# Antibody variants against a molybdenum cofactor sulfurase middle domain-containing protein

The target was a molybdenum cofactor sulfurase middle domain-containing protein from Alcaligenaceae: MSKEMSFPLVGCAGSDHREAAQYHQRWFVVDAHGSWLSAVQCPGLAAVSTDIRMGYLVLRAPGMLRMDIPMDVIEDDDSVRKTTQVADQTVDVIDEGEVAATWFSHVTGQPSRLVKVHPEAKLVLWPGNA

The starting antibody Fv, with each chain numbered sequentially, was: VH: EVQLVESGAEVKKPGSSVKVSCKASGYGFSNGIIHWVRQAPGQGLEWMGGIYTALGTAYYAQKFQGRVTITADESTSTAYMELSSLRSEDTAVYYCARGSETVPTVLAVWGQGTTVTVSS VL: QSALTQPASVSGSLGQSVTISCTGTSSDGEDIGDVSWYQQHPGKAPNLMIYESIRASGVSNRFSGSKSGNTASLTISGLQAEDEADYYCSSENDDGEVVFGGGTKLTVL

Modelled complex:
């Protein structure tokens, strides 16, 4: 049986890990203004691989050291809650912090941040061929 | 500058339990995994398990599943490892260790170790 | 299940170089994963030296890590008396759990 791929990080390589489906399209990358950066805009994102180990999202990219992101945050921590834009949608997110931002800025070649869709956010409609 | 300080040495009888504490200072307790590693006299290092402190989710090596319980108390920045049904071969130094910020299975900071001696 | 094999002991003379190997046993045929190296002096806790090829803060550049295929290597150049210790490699198994090699005793002659 072929395994279905899920894409925990929009625009990045998918995962067939058994837990990946529950995190499908949970993370995405934004520019300095909080606007979604797609793999069409930033082809380097397509080279980012994802895996899941011990409650962490494991991220790798060519020429980069590995970085692991904790998959679940306490959803009641509003101090890290921000709004972002995906096309014409306003999306509530949790910012994953400065280490991840530095990492993705190297991948995209511009100031970038990693964000996670807030558990209370409305369903996000991802344009095109995500 | 992260520091991990463990509780003092223990002498236990076979069949009893031991609970070792690991207090973190100088670093955010809830930002990673606290691991437990033991070392029997003259032997190598053996990973027992760990806890993701922010969620309280514990992970156990298969060898210790059912005998070890790992917990954390965020209010005191302290992790605990309890090993039950002690045997003489559980005599060892028990270390806690903190995972690195970017790769939590890389053990960046270690406690001083707690000697547990199991004898009748 | 992944296991890590190290030589039980190695030796080298003051000022020379020594290399300690760490080989994954290929129960699943995969190359060795990411490797860390720890130094342990007698009666002391282990100390992180290297993750892959990156030295931990404060670690001398006499220590270097490399990896080829299924074998990682720790090379210590310009051996000093204080380098005499046990050295452990570490990686992750297929479940993401921490695994240690059996350890290597380095004797400085």
């Amino acid at each position: 049986m072929s395994k279905e791929m899920s894409f925990p990080l929009v625009g990045c390589a998918g995962s067939d890990h058994r837990e990946a489906a529950q995190y499908h399209q949970r993370w995405f990358v934004v520019d300095a203004h909080g606007s979604w950066l797609s793999a069409v805009q930033c082809p380097g994102l397509a080279a980012v691989s994802t895996d899941i180990r011990m409650g962490y999202l494991v991220l790798r990219a060519p020429g980069m050291l590995r970085m692991d992101i904790p998959m679940d945050v306490i959803e009641d921590d509003d101090s890290v809650r921000k709004t972002t834009q995906v096309a014409d949608q306003t999306v509530d997110v949790i910012d994953e912090g400065e280490v991840a931002a530095t990492w993705f800025s190297h991948v995209t070649g511009q100031p970038s941040r990693l964000v996670k869709v807030h558990p209370e956010a409305k369903l996000v409609l991802w344009p095109g061929n995500a | 500058e992260v520091q991990l300080v463990e509780s003092g040495a223990e002498v236990k009888k076979p069949g009893s339990s031991v609970k070792v504490s690991c207090k973190a200072s100088g670093y955010g307790f809830s930002n990673g995994i606290i691991h437990w590693v033991r070392q029997a006299p003259g032997q190598g290092l053996e990973w027992m398990g760990g806890i993701y402190t922010a969620l309280g989710t514990a992970y156990y090596a298969q060898k210790f599943q059912g005998r070890v319980t790992i917990t954390a108390d965020e209010s005191t920045s302290t992790a605990y490892m309890e090993l039950s049904s002690l045997r003489s071969e559980d005599t060892a130094v028990y270390y806690c260790a903190r995972g690195s910020e970017t790769v939590p299975t890389v053990l960046a900071v270690w406690g001083q170790g707690t000697t547990v001696t199991v004898s009748s | 299940q992944s296991a890590l094999t190290q030589p039980a002991s190695v030796s080298g003379s003051l000022g020379q170089s020594v290399t300690i190997s760490c080989t994954g046993t290929s129960s699943d045929g995969e190359d060795i994963g990411d490797v860390s190296w720890y130094q342990q002096h007698p009666g002391k806790a282990p100390n992180l030296m290297i993750y892959e090829s990156i030295r931990a803060s404060g670690v001398s550049n006499r220590f270097s890590g490399s990896k080829s295929g299924n074998t990682a290597s720790l090379t210590i150049s310009g051996l000093q008396a204080e380098d005499e210790a046990d050295y452990y490699c570490s990686s992750e198994n297929d479940d993401g759990e921490v695994v240690f090699g059996g350890g290597t005793k380095l004797t400085v002659l």

All of the structures and binding outcomes described here were computed by a prediction model, and none was measured.

Mutant 1. Changing heavy-chain tyrosine 52 to lysine left predicted binding about the same. The tyrosine, in the CDR-H2 loop, had rested against the target's Pro70, whereas the lysine lay against the target's Tyr56. Elsewhere, the heavy-chain framework residue Trp47 lost its contact with target Met54. Lysine has a long hydrocarbon stem that can lie along an aromatic ring, so the new packing may have roughly made up for the old. The starting design remained the parent sequence.

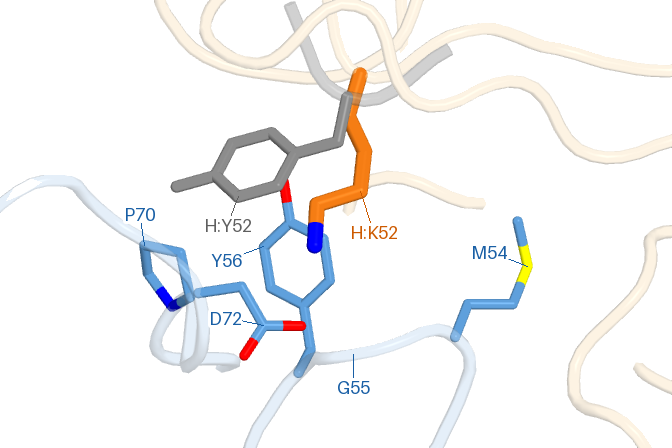
Heavy-chain tyrosine 52 to lysine, with the old side chain in gray, the new one in orange, and target residues Met54, Gly55, Tyr56, Pro70 and Asp72 in blue. Here and below, any dashes link polar atoms that lie close in one sampled model; the text follows the consensus of the predictions, so the two can differ.

Mutant 2. Heavy-chain tyrosine 52 to asparagine was predicted to strengthen binding. The contact with target Pro70 gave way to a hydrogen bond between the short amide side chain and the backbone of target Met54. Heavy-chain Tyr59 lost its own hydrogen bond to that backbone, while heavy-chain Asn31 gained a backbone hydrogen bond to target Tyr56. Removing the bulky ring may have let the heavy-chain loops settle more comfortably against the target, although with several contacts shifting together, the gain could not be assigned to any one of them. This mutant became the parent sequence.

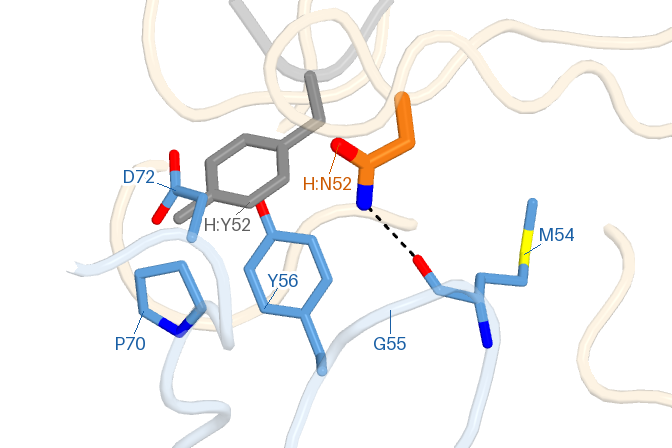
Heavy-chain tyrosine 52 to asparagine, shown with target Met54, Gly55, Tyr56, Pro70 and Asp72.

Mutant 3. With heavy-chain asparagine 31 changed to lysine, the antibody was no more or less likely to bind, by the model. This CDR-H1 position gave up its backbone hydrogen bond to target Tyr56, and the lysine instead lay against target Asp72 and formed a salt bridge with it. Charged groups must shed some of their surrounding water in order to pair, and that cost, along with the lost hydrogen bond, may have cancelled the benefit. The parent sequence kept Asn31.

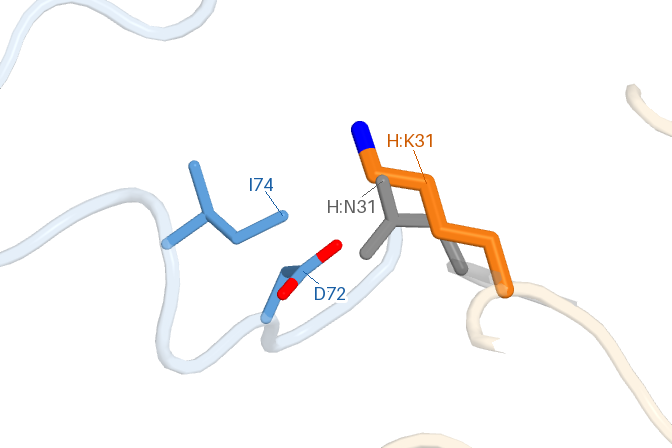
Heavy-chain lysine 31 in place of asparagine, with target Asp72 and Ile74.

Mutant 4. Heavy-chain alanine 54 to proline made no appreciable difference to predicted binding. Neither residue held a lasting contact with the target from this spot in CDR-H2. Proline restricts the backbone and can influence an interface indirectly by stiffening or bending a loop, but the outcome gave no sign of such an effect. The mutation was not carried forward.

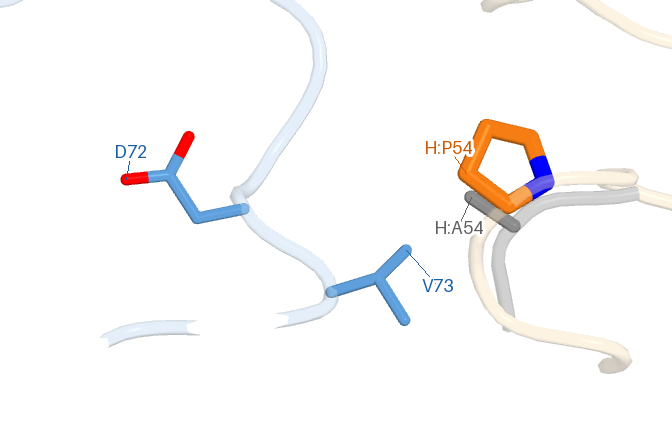
Heavy-chain alanine 54 to proline, drawn with target Asp72 and Val73.

Mutant 5. Mutating heavy-chain tyrosine 59 to arginine produced a poorer predicted binder. Both the old and the new CDR-H2 side chain leaned on target Met54, so the contacts alone did not explain the drop. One possibility is that methionine, which often sits favorably against aromatic rings, was less well served by a flexible, charged neighbor. A positive charge may also have been unwelcome at a site rich in target arginines. Tyr59 stayed in the parent sequence.

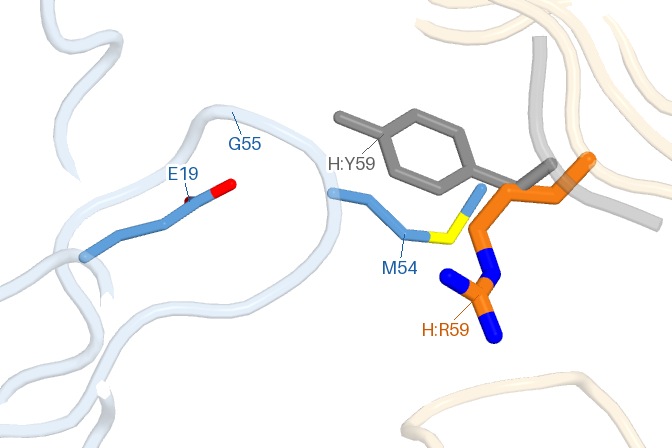
Heavy-chain tyrosine 59 to arginine, alongside target Glu19, Met54 and Gly55.

Mutant 6. Predicted binding held steady when light-chain isoleucine 54 was changed to valine. In CDR-L2, the isoleucine had made a hydrophobic contact with target Leu65, and the valine preserved it. Both side chains are branched and nonpolar, and the extra carbon of isoleucine apparently added little here. The parent sequence was unchanged.

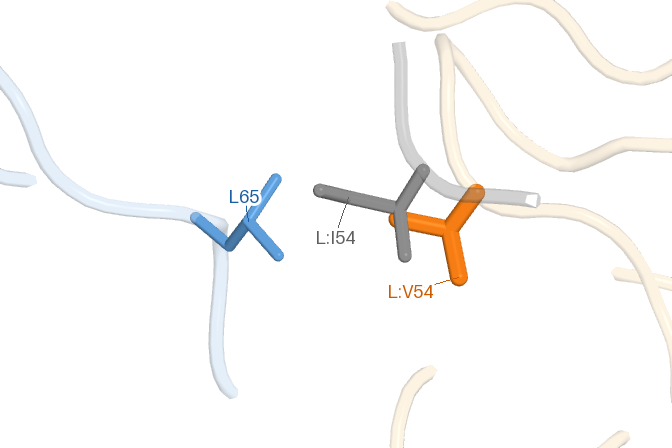
Light-chain isoleucine 54 to valine, with target Leu65.

Mutant 7. Heavy-chain glycine 32 to tyrosine was predicted to weaken binding. The glycine, in CDR-H1, had only grazed target Tyr56, and the much larger tyrosine did no more than that. The contacts therefore offered no clear cause. A plausible reading is that the loop had to accommodate a bulky ring, perhaps disturbing its shape, and received no useful packing in return. The mutation was dropped.

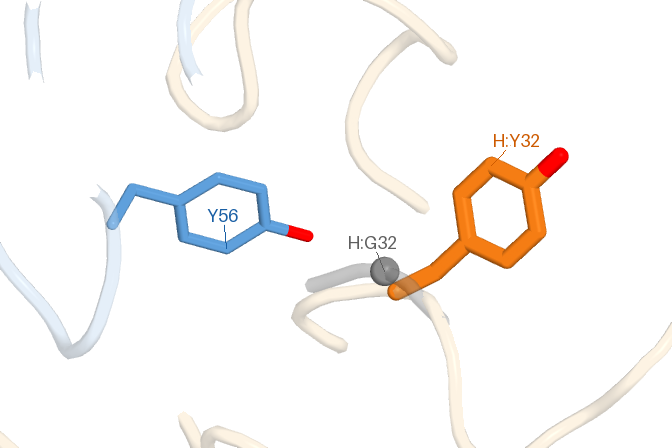
Heavy-chain glycine 32 to tyrosine, together with target Tyr56.

Mutant 8. Changing light-chain aspartate 95 to glutamine gave a mutant expected to bind about as well as the parent sequence. The aspartate, in CDR-L3, had made only a glancing contact with target Arg53, and the glutamine had no consistent partner on the target. An acid near an arginine can look important, but this pair had not formed a salt bridge, which probably explains why the charge was dispensable. Asp95 was retained.

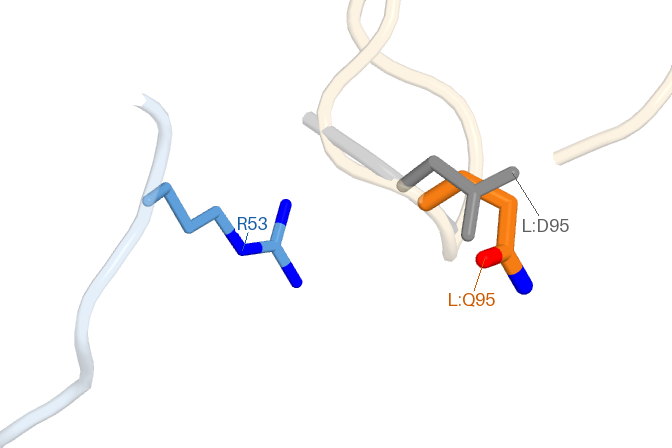
Light-chain aspartate 95 to glutamine, shown with target Arg53.

Mutant 9. Heavy-chain threonine 102 to serine neither strengthened nor weakened predicted binding. Before and after the mutation, the backbone of this CDR-H3 residue was hydrogen bonded to the backbone of target Asp68. Such a bond uses no side-chain atoms, so losing the methyl group of threonine presumably mattered little as long as the loop kept its course. The parent sequence continued with Thr102.

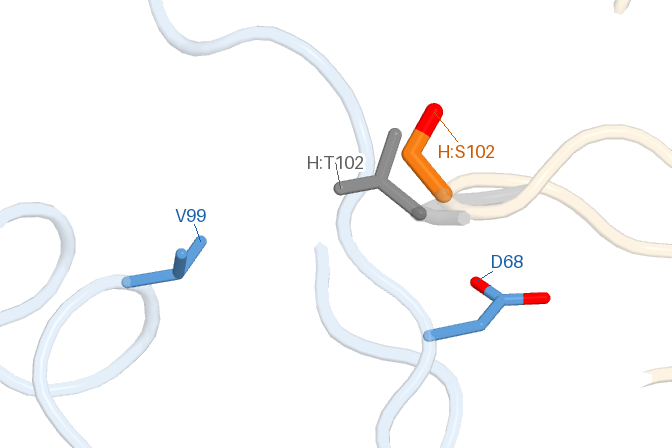
Heavy-chain serine 102 in place of threonine, with target Asp68 and Val99.

Mutant 10. By the model, changing heavy-chain asparagine 52 to valine left the antibody about as likely to bind. The valine side chain could not supply the asparagine's hydrogen bond to the backbone of target Met54, and it nestled against target Tyr56 instead. That hydrogen bond was evidently replaceable. Since lysine had matched tyrosine, asparagine had improved on tyrosine, and valine now matched asparagine, the simplest inference was that compact size mattered more at this position than polarity. Asn52 stayed in place.

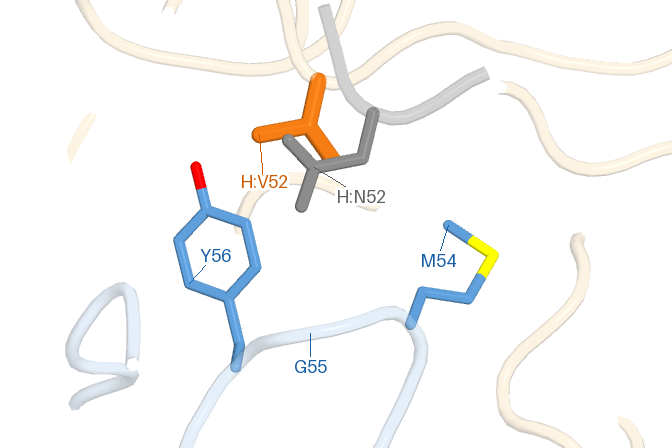
Heavy-chain asparagine 52 to valine, drawn with target Met54, Gly55 and Tyr56.

Mutant 11. Light-chain glycine 96 to serine yielded a comparable predicted binder. The glycine, in CDR-L3, had brushed target Arg53 and Met54, while the serine made fuller contact with Met54. A small polar side chain offers little hydrophobic surface to a methionine, which may be why the closer contact brought no clear benefit. The mutation was not kept.

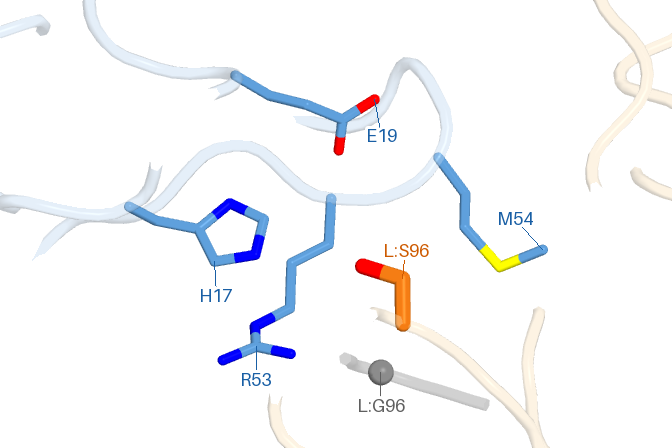
Light-chain glycine 96 to serine, with target His17, Glu19, Arg53 and Met54.

Mutant 12. Predicted binding was stronger after light-chain glycine 33 was changed to glutamate. The glycine had made no stable contact with the target, but the glutamate reached out from CDR-L1 to form a salt bridge with target Arg60. Its neighbor, light-chain Asp34, already paired with target Arg60 and Arg66, now also packed against Arg66. The added negative charge probably suited this basic patch, and it came without the sacrifice of an existing contact, unlike the salt bridge in mutant 3. This became the parent sequence, carrying heavy-chain Asn52 and light-chain Glu33.

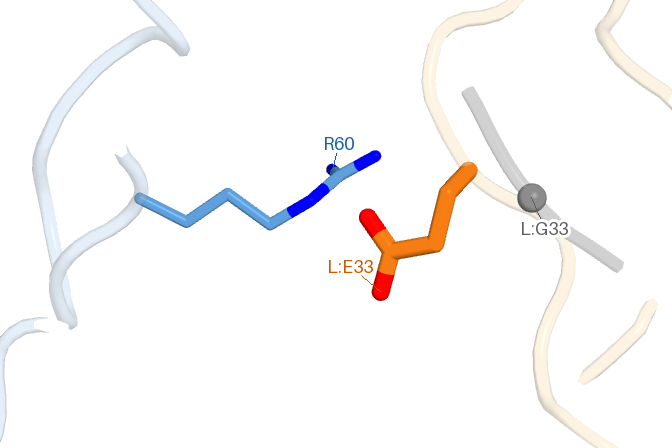
Light-chain glycine 33 to glutamate, alongside target Arg60.

Mutant 13. With heavy-chain proline 104 changed to isoleucine, the antibody was expected to be a stronger binder. The proline, in CDR-H3, had sat against target Tyr56 and Asp68. The isoleucine kept those contacts, extended to target Met54, and added a backbone hydrogen bond to Asp68. Proline has no backbone amide hydrogen to donate, so replacing it supplied both a potential donor and a larger hydrophobic side chain. Either could have contributed, and this mutant did not separate them. Ile104 joined the parent sequence.

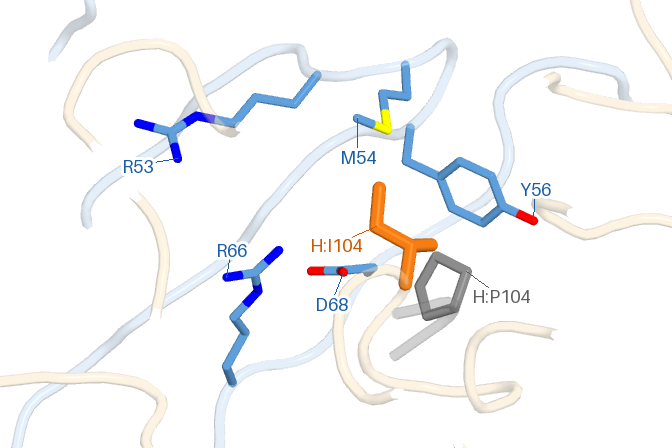
Heavy-chain proline 104 to isoleucine, shown with target Arg53, Met54, Tyr56, Arg66 and Asp68.

Mutant 14. Heavy-chain glycine 32 to threonine left predicted binding essentially where it was. In place of the glycine's faint contact with target Tyr56, the threonine made a backbone hydrogen bond to that residue, though this brought no evident advantage. Set beside the tyrosine tested in an earlier parent sequence, the result suggested that the position could accept a modest side chain more readily than a large ring. Gly32 was retained.

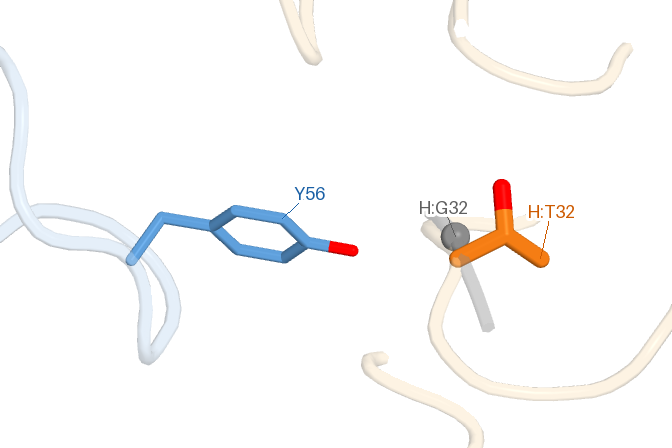
Heavy-chain threonine 32 in place of glycine, with target Tyr56.

Mutant 15. Light-chain isoleucine 54 to valine, now made in the updated parent sequence, again had little effect on predicted binding. This time the shorter side chain only skimmed target Leu65, where the isoleucine had been in firm contact. That the contact could loosen without a clear penalty suggested it was a minor part of the interface. The parent sequence kept its isoleucine.

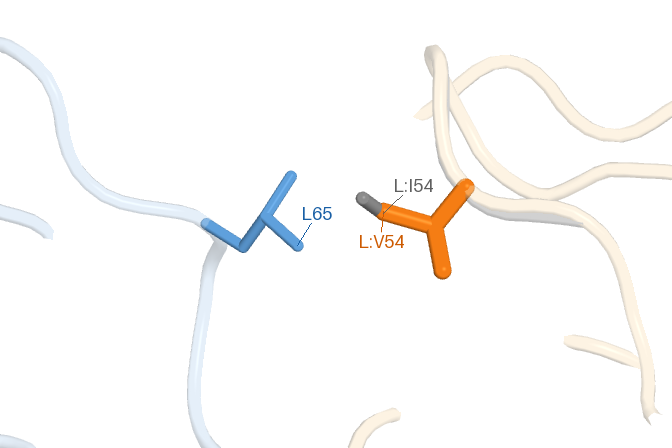
Light-chain isoleucine 54 to valine, with target Leu65 and the previous binder superimposed on the new pose.

Mutant 16. Changing light-chain aspartate 95 to serine gave a predicted binder on a par with the parent sequence. In this background, neither the aspartate nor the serine engaged the target in any sustained way. Together with the earlier glutamine, this pointed to a CDR-L3 position where side-chain length and charge counted for little. The mutation was not adopted.

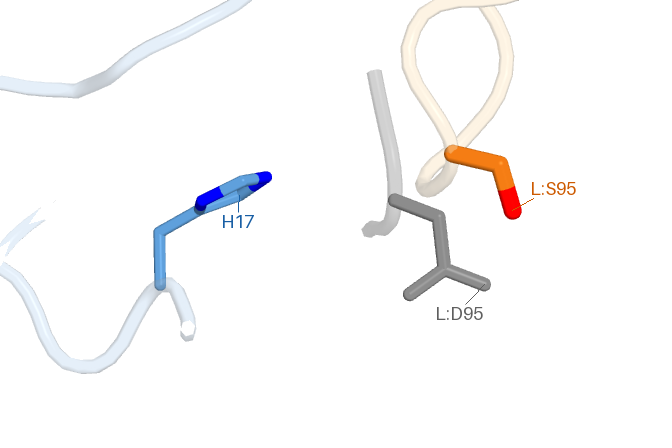
Light-chain aspartate 95 to serine, drawn with target His17.

The best design overall was mutant 13, which combined heavy-chain tyrosine 52 to asparagine, light-chain glycine 33 to glutamate, and heavy-chain proline 104 to isoleucine. It was a far better predicted binder than the starting design, although the model had only moderate confidence in its interface.

Its sequence was: VH: EVQLVESGAEVKKPGSSVKVSCKASGYGFSNGIIHWVRQAPGQGLEWMGGINTALGTAYYAQKFQGRVTITADESTSTAYMELSSLRSEDTAVYYCARGSETVITVLAVWGQGTTVTVSS VL: QSALTQPASVSGSLGQSVTISCTGTSSDGEDIEDVSWYQQHPGKAPNLMIYESIRASGVSNRFSGSKSGNTASLTISGLQAEDEADYYCSSENDDGEVVFGGGTKLTVL

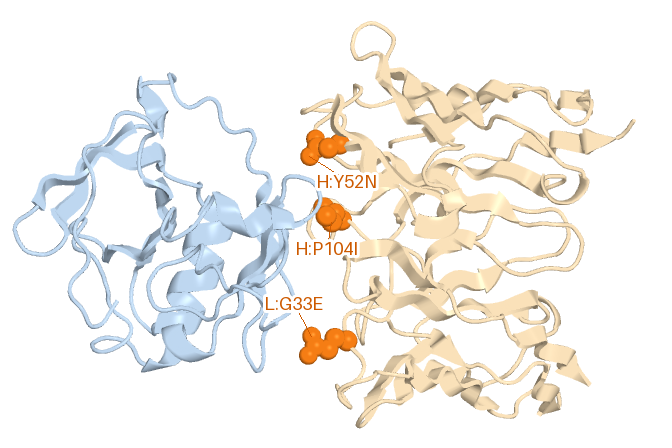
The whole final complex, with the target in pale blue, the antibody in pale orange, and the side chains that differ from the start as orange spheres.

Taken together, the predictions favored hydrophobic packing around the target's Met54 and Tyr56. In the final model, heavy-chain Ile33 and Ile104 lay against both, while heavy-chain Trp47 and Tyr59 offered aromatic surfaces to Met54. Isoleucine was preferred to proline at heavy-chain position 104, and heavy-chain position 52 did best with a compact residue, either asparagine or valine. CDR-H3 also met target Asp68 through backbone hydrogen bonds at positions 102 and 104, with threonine or serine serving equally at 102, and its Val103 rested on target Arg66.

From the light chain, the predictions favored acidic side chains within reach of the target's arginines: Glu33 for Arg60, Asp34 for Arg60 and Arg66, and Glu92 for Arg53 and Arg66. Of these, only position 33 was tested by mutation, so the roles of the others, like those of heavy-chain Ile33, Trp47 and Val103, were inferred from modelled contacts. Light-chain positions 54, 95 and 96 and heavy-chain positions 31 and 54 tolerated the mutations tried without gaining from them. The choices to avoid, by the model, were all in the heavy chain: arginine in place of the aromatic ring at 59, a bulky tyrosine at 32, a long or large side chain at 52, and proline at 104.